Ribonuclease 3 is a bacterial enzyme that cuts double-stranded RNA. The target here, which may be only one domain of it, was bound in models by a minibinder of 64 residues.

Target sequence: MKGLEENLGYTFKDLSFLEKALTHPSALPPGQGVDFERLEFLGDRVLGLIVATWLFKEFPREKEGDLARRFAGLVRKETLVEVAQSIHLDQAMIMKREKSSSQQKRMDTLLSDGCEALIGALYLEGGLAAAQSFIYRHWDHYFKGNHEPPRDPKSILQEWVQGHRKTHPKYVVIESSGPAHAPQFIVEVRVEGLDPTRGEGSSKRRAEQEAAQRMLNVIVAHD

Starting binder sequence: SKEQRRRLRKAFKRKLKKLIKSHKEVSRVIKKGDPGSEEEIEKILEEVEKSWKEYQKDREEILQ

Here is the predicted structure of the unmutated complex.
Amino acid sequence: MKGLEENLGYTFKDLSFLEKALTHPSALPPGQGVDFERLEFLGDRVLGLIVATWLFKEFPREKEGDLARRFAGLVRKETLVEVAQSIHLDQAMIMKREKSSSQQKRMDTLLSDGCEALIGALYLEGGLAAAQSFIYRHWDHYFKGNHEPPRDPKSILQEWVQGHRKTHPKYVVIESSGPAHAPQFIVEVRVEGLDPTRGEGSSKRRAEQEAAQRMLNVIVAHD
Amino acid sequence: SKEQRRRLRKAFKRKLKKLIKSHKEVSRVIKKGDPGSEEEIEKILEEVEKSWKEYQKDREEILQ
Repeated sequence: MKGLEENLGYTFKDLSFLEKALTHPSALPPGQGVDFERLEFLGDRVLGLIVATWLFKEFPREKEGDLARRFAGLVRKETLVEVAQSIHLDQAMIMKREKSSSQQKRMDTLLSDGCEALIGALYLEGGLAAAQSFIYRHWDHYFKGNHEPPRDPKSILQEWVQGHRKTHPKYVVIESSGPAHAPQFIVEVRVEGLDPTRGEGSSKRRAEQEAAQRMLNVIVAHD
Repeated sequence: SKEQRRRLRKAFKRKLKKLIKSHKEVSRVIKKGDPGSEEEIEKILEEVEKSWKEYQKDREEILQ
């Protein structure tokens, strides 16, 4: 409980919503667990509202269709499972556990549902602000694209360029600054027929990865 | 109590309906993309917070 509340960034005054969110219907007699399911449904809508408004503010030049594609990726089951695992929700939930490979897919569904139920519980306890704080903390890296090892955006951009018969991407260091123990680089990536994009980071490689990721974001948004 | 649970479920249903409506309104505003959309979205979020405060008050009264 204490470790989970720390990961949530919220301490519940009334634990009833939290306890309901942590008790999956698989641990209850058939036909029970309606409170969990209601929290899950509420959490789905809270997540949707917060992510949609965040995307609108973060990408003010993107059209609705492009925002909808980003939205789908941010709220999909795989993302929810990753967040659930990062907060150790699998250790905190009361649920029926099985070891078969078919039950591993059920575990992902349980974790995804549980993450949404937690968001619902946060919302009911602390309002939109509590839910928003949790979502901003744990979804931030999906917006910035700098969290995922081993999806290398430079490699993905190279593959896209080859598939479209363009010349290889060119990376140019625009700025190198900061003290030796905390350097800052700005890199621009250039691809034939595309507006250049820039990335920054504590190394040339990180700045290049950010620049490539930003270009990929533009490419996906227009596709 | 049984009556308390019934009233709490009704309060929850009202809150859920408001949230669903607010999400649809935000989606509509984003789809239009007109100038002033950010202010309209902030107003919708303020209404969601007002609705949450009303829900909390209802919940406290029911649980007394």

The site on the target was mostly helical. It included the stretch from Asp35 to Lys57, the region around Phe17, and the helix end and loop from Tyr123 to Leu128.

All structures were computed, and so was every verdict on whether an edit strengthened binding, weakened it or left it alone. A script chose the edits, and each trial was compared with the best design so far, called the reference. The first reference was the starting design, which could not be placed on the target with confidence.

### Trial 1: Lysine at position 16

The first edit changed leucine 16 to lysine in the binder's first helix. With no reliable model of the starting complex, the leucine had no known partners. Predicted binding was unchanged, and the starting design remained the reference. The lysine lay against the target's Phe41, but that contact brought no evident advantage.

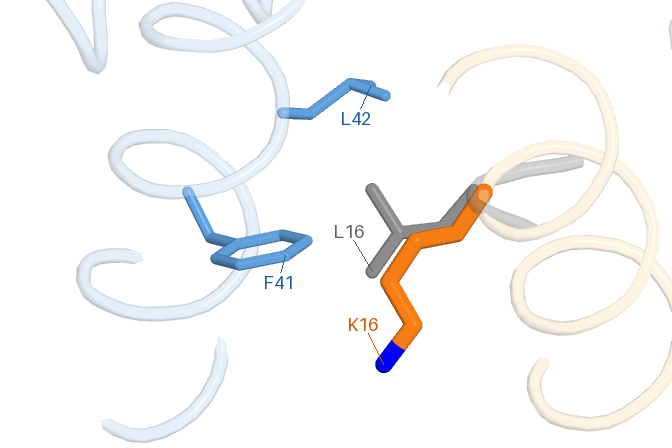
Leucine 16 to lysine beside the target's Phe41 and Leu42, with the old side chain in gray, the new one in orange and target residues in blue. Only one of the repeated predictions is pictured each time, with dashes for its possible hydrogen bonds; some don't hold up in repeat predictions, and the text doesn't count them.

### Trial 2: Aspartate at position 9

Nearer the start of the same helix, arginine 9 was changed to aspartate. The arginine likewise had no contacts that could be trusted. Predicted binding improved greatly, and this design became the reference. The aspartate formed a salt bridge with the target's Arg38. An arginine here would have brought positive charge close to positive charge, so relief of that repulsion may have mattered as much as the new pairing.

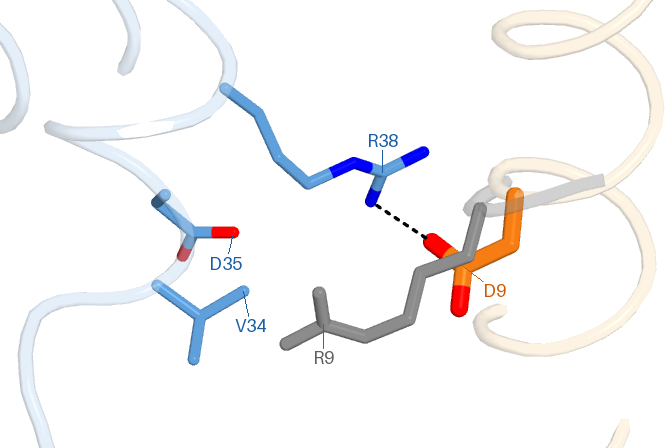
Arginine 9 to aspartate, with the target's Val34, Asp35 and Arg38.

### Trial 3: Valine at position 19

Leucine 19, which rested against the target's Leu42, Arg45 and Val46, was changed to valine. The variant outperformed the reference in silico and replaced it. Valine kept those neighbors and also touched the target's Tyr123. Since the smaller residue gained a partner, it may have let the helix settle more closely onto this largely hydrophobic surface.

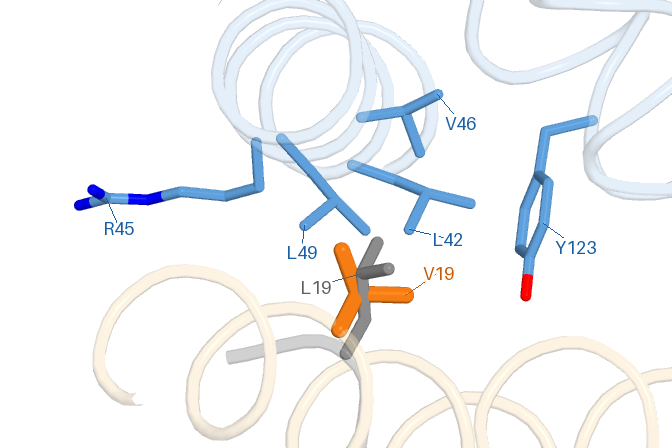
Leucine 19 to valine among the target's Leu42, Arg45, Val46, Leu49 and Tyr123.

### Trial 4: Tryptophan at position 55

In the binder's second helix, tyrosine 55 was changed to tryptophan. The tyrosine had leaned on the target's Leu124. The predicted effect was negative, and the edit was set aside.

The tryptophan touched both Phe17 and Leu124 and hydrogen bonded to the Leu124 backbone. Elsewhere, the binder's Arg5 formed a salt bridge with the target's Asp35, while its Trp52 and Arg59 reached the target's Glu125. These gains did not explain the result, and showed that a richer set of contacts need not mean better predicted binding.

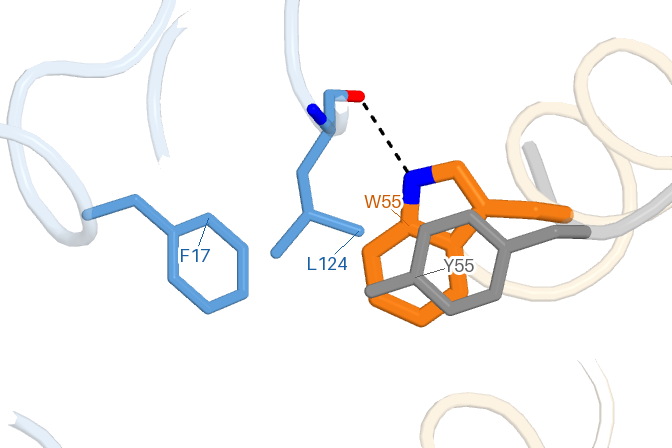
Tyrosine 55 to tryptophan, with the target's Phe17 and Leu124.

### Trial 5: Asparagine at position 23

Histidine 23 of the first helix, which sat against the target's Gly48 and Leu49, was changed to asparagine. This edit was predicted to be helpful and was carried forward. Asparagine stayed in contact with Leu49 and hydrogen bonded to the backbone of Arg45 and Leu49. Glycine leaves the main chain of a helix exposed, and a compact amide probably suited the surface around Gly48 better than a ring did.

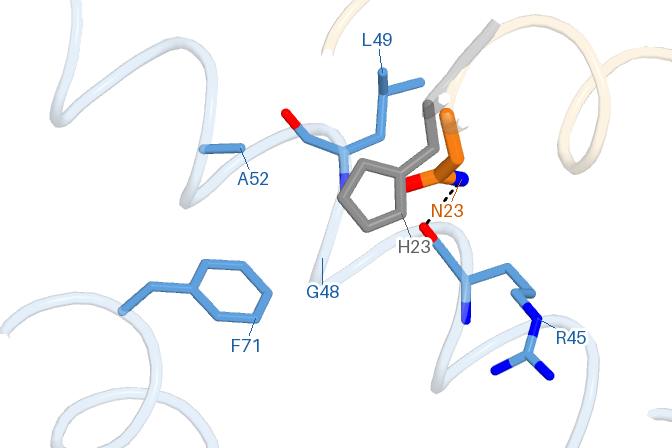
Histidine 23 to asparagine near the target's Arg45, Gly48, Leu49, Ala52 and Phe71.

### Trial 6: Histidine at position 12

The binder's phenylalanine 12 was changed to histidine. Its ring had been nestled among the target's Arg38, Leu42 and Leu124. Predicted binding fell sharply, and the phenylalanine stayed. The variant could no longer be docked with confidence, so there were no new contacts to examine. Histidine is aromatic but smaller and much more polar, which probably made it a poor partner for the leucines.

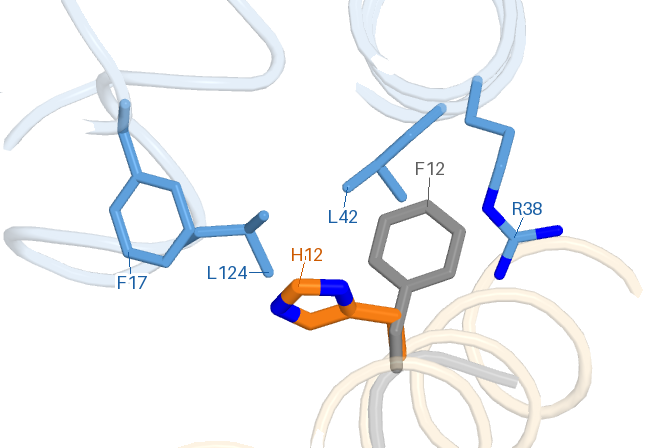
Phenylalanine 12 to histidine, with the target's Phe17, Arg38, Leu42 and Leu124.

### Trial 7: Aspartate at position 13

Next, lysine 13, which only grazed the target's Arg38, was changed to aspartate. The edit was predicted to be harmless but no real help, and it was not kept. The aspartate made a salt bridge with Arg38, and the binder's Asp9 gained a backbone hydrogen bond with that residue, while its Glu49 lost a hydrogen bond to the backbone of the target's Leu128. With Asp9 already paired to Arg38, another acid may have had little to add.

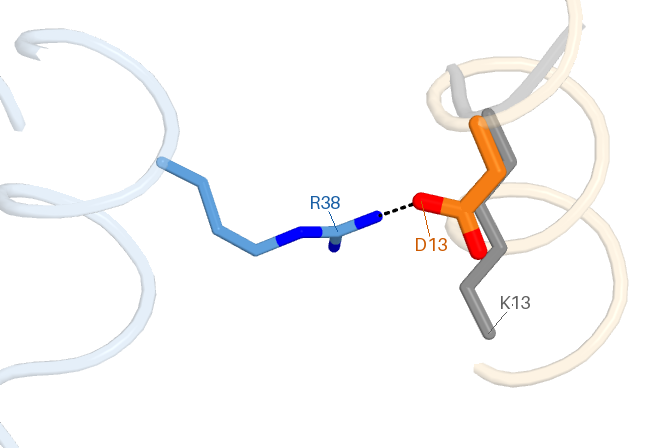
Lysine 13 to aspartate beside the target's Arg38.

### Trial 8: Glutamine at position 55

Tyrosine 55, still lying against the target's Leu124, was changed to glutamine. The variant underperformed badly in silico and was discarded. No dependable binding arrangement emerged for it. A flexible, polar side chain presumably could not replace the broad face that an aromatic ring offered to the leucine.

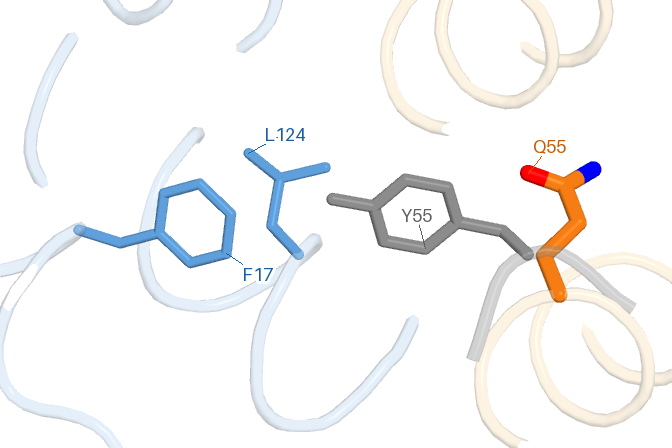
Tyrosine 55 to glutamine, with the target's Phe17 and Leu124.

### Trial 9: Aspartate at position 12

This trial changed phenylalanine 12 to aspartate, at the spot bordered by the target's Arg38, Leu42 and Leu124. The predicted effect was strongly negative, leaving the reference as it was. Once again the binder's placement became uncertain. Although Arg38 offered an opposite charge nearby, losing the ring and putting a carboxylate against leucines probably cost far more than any pairing could return.

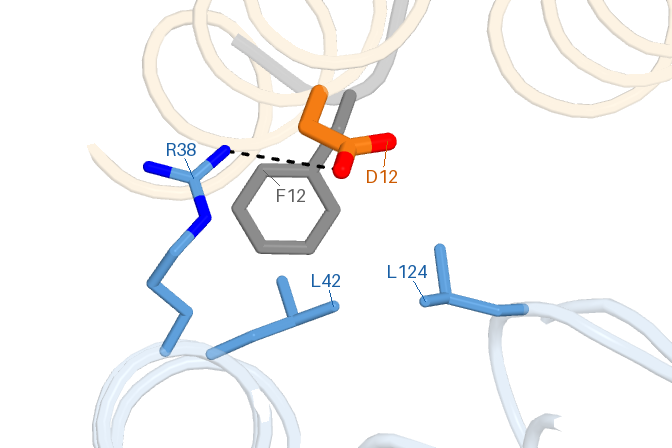
Phenylalanine 12 to aspartate, with the target's Arg38, Leu42 and Leu124.

### Trial 10: Isoleucine at position 16

Leucine 16 was changed to isoleucine. In the reference, the leucine touched the target's Phe41 and Leu42. Predicted binding was reduced, so the leucine was retained.

Isoleucine reached only Phe41, and the binder's Ile20 lost touch with the target's Arg45. The two isomers are equally large, but isoleucine branches closer to the backbone, a shape that apparently fitted less well. Lysine had also touched only Phe41, but its neutral result came against a reference with no reliable fit to lose.

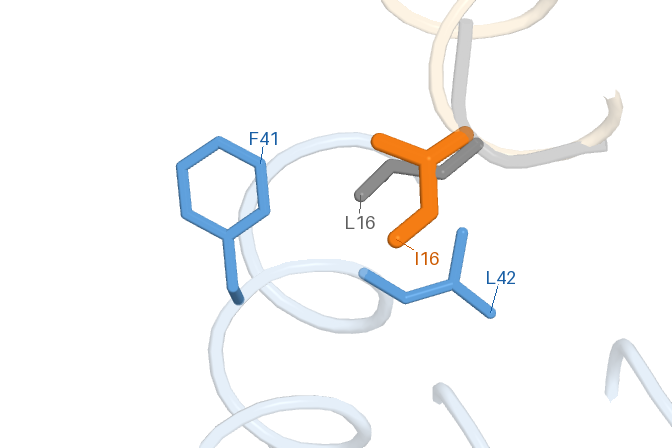
Leucine 16 to isoleucine beside the target's Phe41 and Leu42.

### Trial 11: Isoleucine at position 12

Here phenylalanine 12 was changed to isoleucine, altering the side chain that met the target's Arg38, Leu42 and Leu124. The edit was predicted to be harmful and was dropped.

Isoleucine kept Leu124 and picked up Phe17, but lost Arg38 and Leu42. The binder's Lys15 also let go of the target's Tyr123, and its Asp9 made closer contact with Arg38 while approaching the like-charged Asp35. The predicted loss was milder than with histidine or aspartate, suggesting that a hydrophobic residue did part of the job and the large, flat ring did the rest.

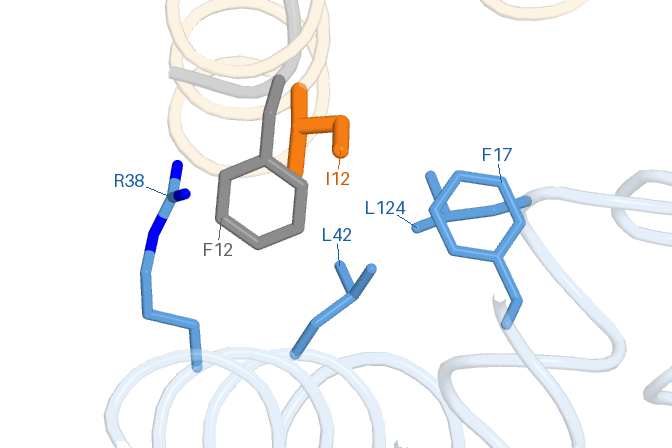
Phenylalanine 12 to isoleucine, with the target's Phe17, Arg38, Leu42 and Leu124.

### Trial 12: Leucine at position 15 and tryptophan at position 55

Two edits were made together, lysine 15 to leucine and tyrosine 55 to tryptophan. The lysine had lain along the target's Tyr123 and hydrogen bonded to it, and the binder's tyrosine had touched Leu124. Predicted binding improved, and both edits entered the reference.

Leucine kept the contact with Tyr123 without the hydrogen bond. Tryptophan again spanned Phe17 and Leu124 and bonded to the Leu124 backbone, and the binder's Arg59 gained a salt bridge with Glu125. Meanwhile, the binder's Val19 parted from the target's Val46, its Val48 from Tyr123 and its Glu49 from the Leu128 backbone.

Together, the edits may have given this patch a more continuous hydrophobic cover. Neither could take the credit alone, however. The leucine was never tried by itself, and the tryptophan's unfavorable solo result came before Asn23 was in place.

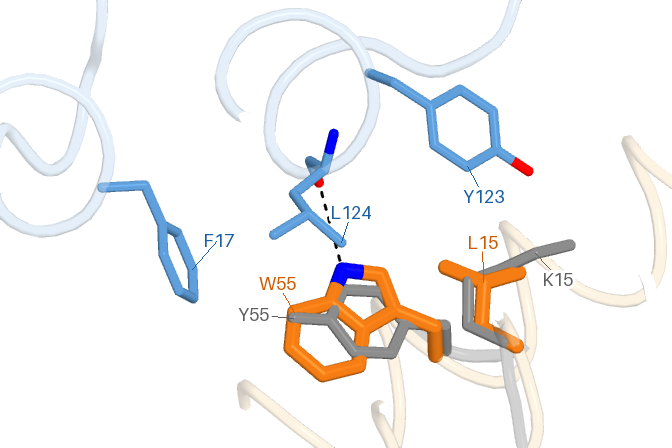
Lysine 15 to leucine and tyrosine 55 to tryptophan, with the target's Phe17, Tyr123 and Leu124.

### Trial 13: Lysine at position 59

Arginine 59, late in the second helix, was changed to lysine. The arginine had touched the target's Asp14 and Phe17 and formed salt bridges with Asp14 and Glu125. Predicted binding held about level, and the reference stood. Lysine merely brushed these residues, which suggested that the salt bridges had contributed little.

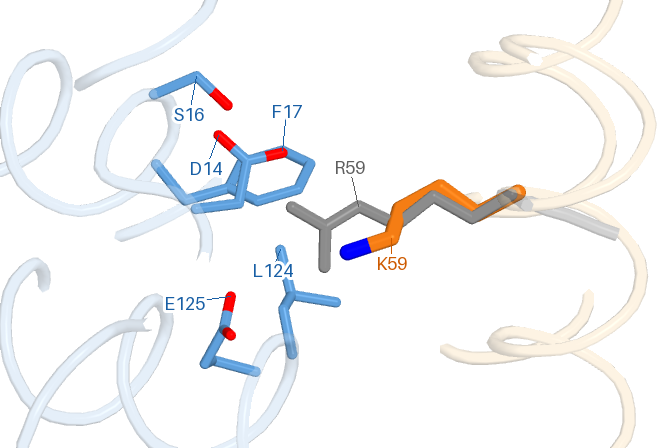
Arginine 59 to lysine near the target's Asp14, Ser16, Phe17, Leu124 and Glu125.

### Trial 14: Glutamate at position 59

Changing arginine 59 to glutamate reversed the charge that had paired with the target's Asp14 and Glu125. The predicted effect was neutral, and the edit was not adopted. Glutamate kept only the contact with Phe17. At the rim of an interface, water screens charges and long side chains can turn away, which may be why either charge was tolerated.

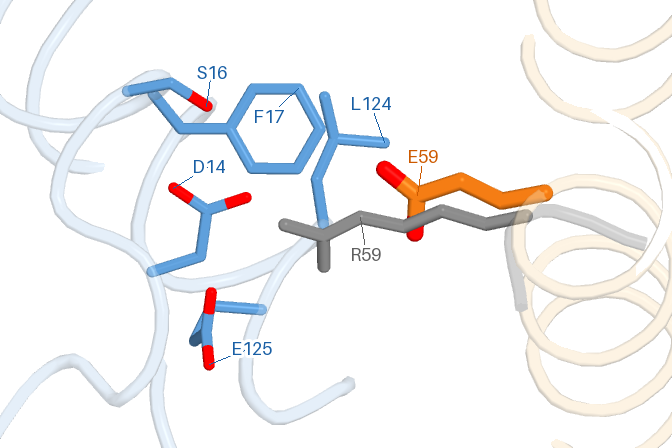
Arginine 59 to glutamate near the target's Asp14, Ser16, Phe17, Leu124 and Glu125.

### Trial 15: Serine at position 9

Aspartate 9, the salt bridge partner of the target's Arg38, was changed to serine. The variant performed about as well as the reference in silico, so the aspartate stayed.

Serine hydrogen bonded to Arg38. The binder's Arg5 no longer lay close to that like charge, and its Val19 regained the target's Val46. A negative charge thus seemed dispensable here, and the large predicted gain in trial 2 may have come mainly from replacing arginine with a small polar residue.

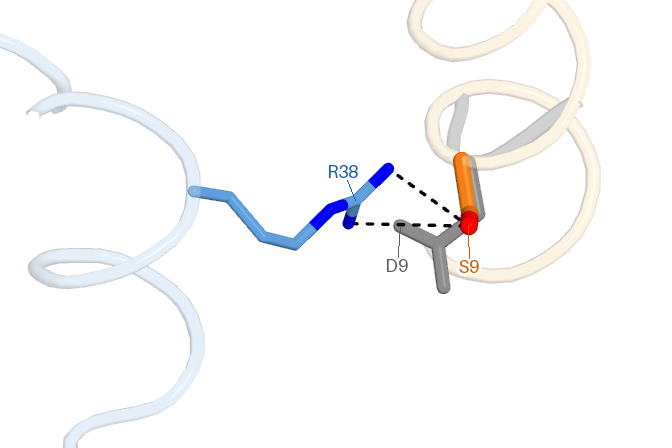
Aspartate 9 to serine beside the target's Arg38.

### Trial 16: Valine at position 15

Leucine 15, which rested on the target's Tyr123, was changed to valine. The swap was predicted to be harmless, with no gain to justify keeping it. Valine still met Tyr123, and the binder's Val19, Ser22 and Val48 gained contact with the target's Val46, Leu49 and Tyr123, respectively. The face of the tyrosine appeared to accept either size of aliphatic side chain.

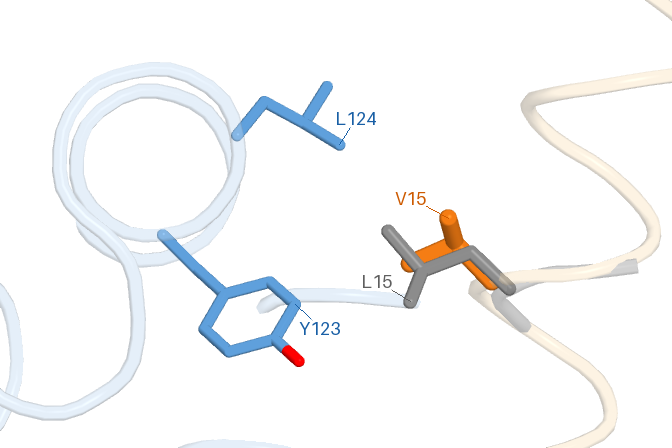
Leucine 15 to valine, with the target's Tyr123 and Leu124.

### Trial 17: Isoleucine at position 26

Valine 26 of the first helix, in contact with the target's Leu49 and Thr53, was changed to isoleucine. Predicted binding was essentially unchanged, and the valine was kept. Isoleucine touched the same residues, so its extra carbon apparently found room but nothing new to hold.

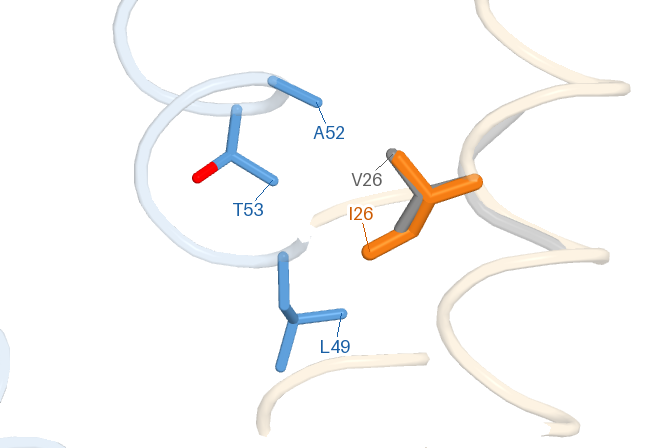
Valine 26 to isoleucine near the target's Leu49, Ala52 and Thr53.

### What the target wanted from a binder

The best design overall came from trial 12. It carried arginine 9 to aspartate, lysine 15 to leucine, leucine 19 to valine, histidine 23 to asparagine and tyrosine 55 to tryptophan. Its interface was modelled with confidence, and its predicted binding was far better than that of the start.

Final binder sequence: SKEQRRRLDKAFKRLLKKVIKSNKEVSRVIKKGDPGSEEEIEKILEEVEKSWKEWQKDREEILQ

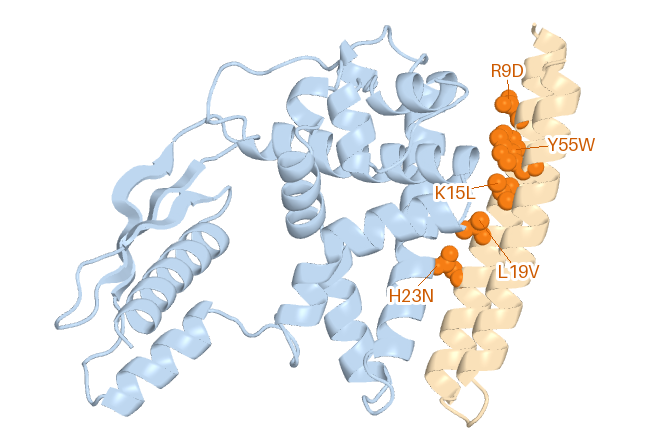
The whole final complex, with the target in pale blue, the binder in pale orange and the side chains that differ from the start as orange spheres.

Along the binder's first helix, the predictions favored hydrophobic side chains of particular shapes: phenylalanine at 12 against the target's Leu42 and Leu124, leucine at 16 against Phe41 and Leu42, and valine at 19 near Tyr123. Positions 15 and 26 were more forgiving of aliphatic size. Small polar residues were favored at two places, with aspartate or serine at 9 facing Arg38 and asparagine at 23 bonding to the target's backbone.

On the second helix, the predictions favored an aromatic ring at 55 over the target's Leu124, with tryptophan preferred only in a design that also had Leu15 and Asn23. The binder's Trp52 met the target's Tyr123 and the adjoining loop, and its Ile30, Ile41, Leu45 and Val48 covered the surface formed by Leu49, Thr53, Phe56 and Leu128, though none of these positions was tested.

The choices to avoid, by these predictions, were arginine at 9, polar residues in place of the rings at 12 and 55, and isoleucine at 12 or 16. Salt bridges at 13 and 59 made little computed difference, so the predictions favored close hydrophobic fit and well-placed hydrogen bonds over further charge pairing.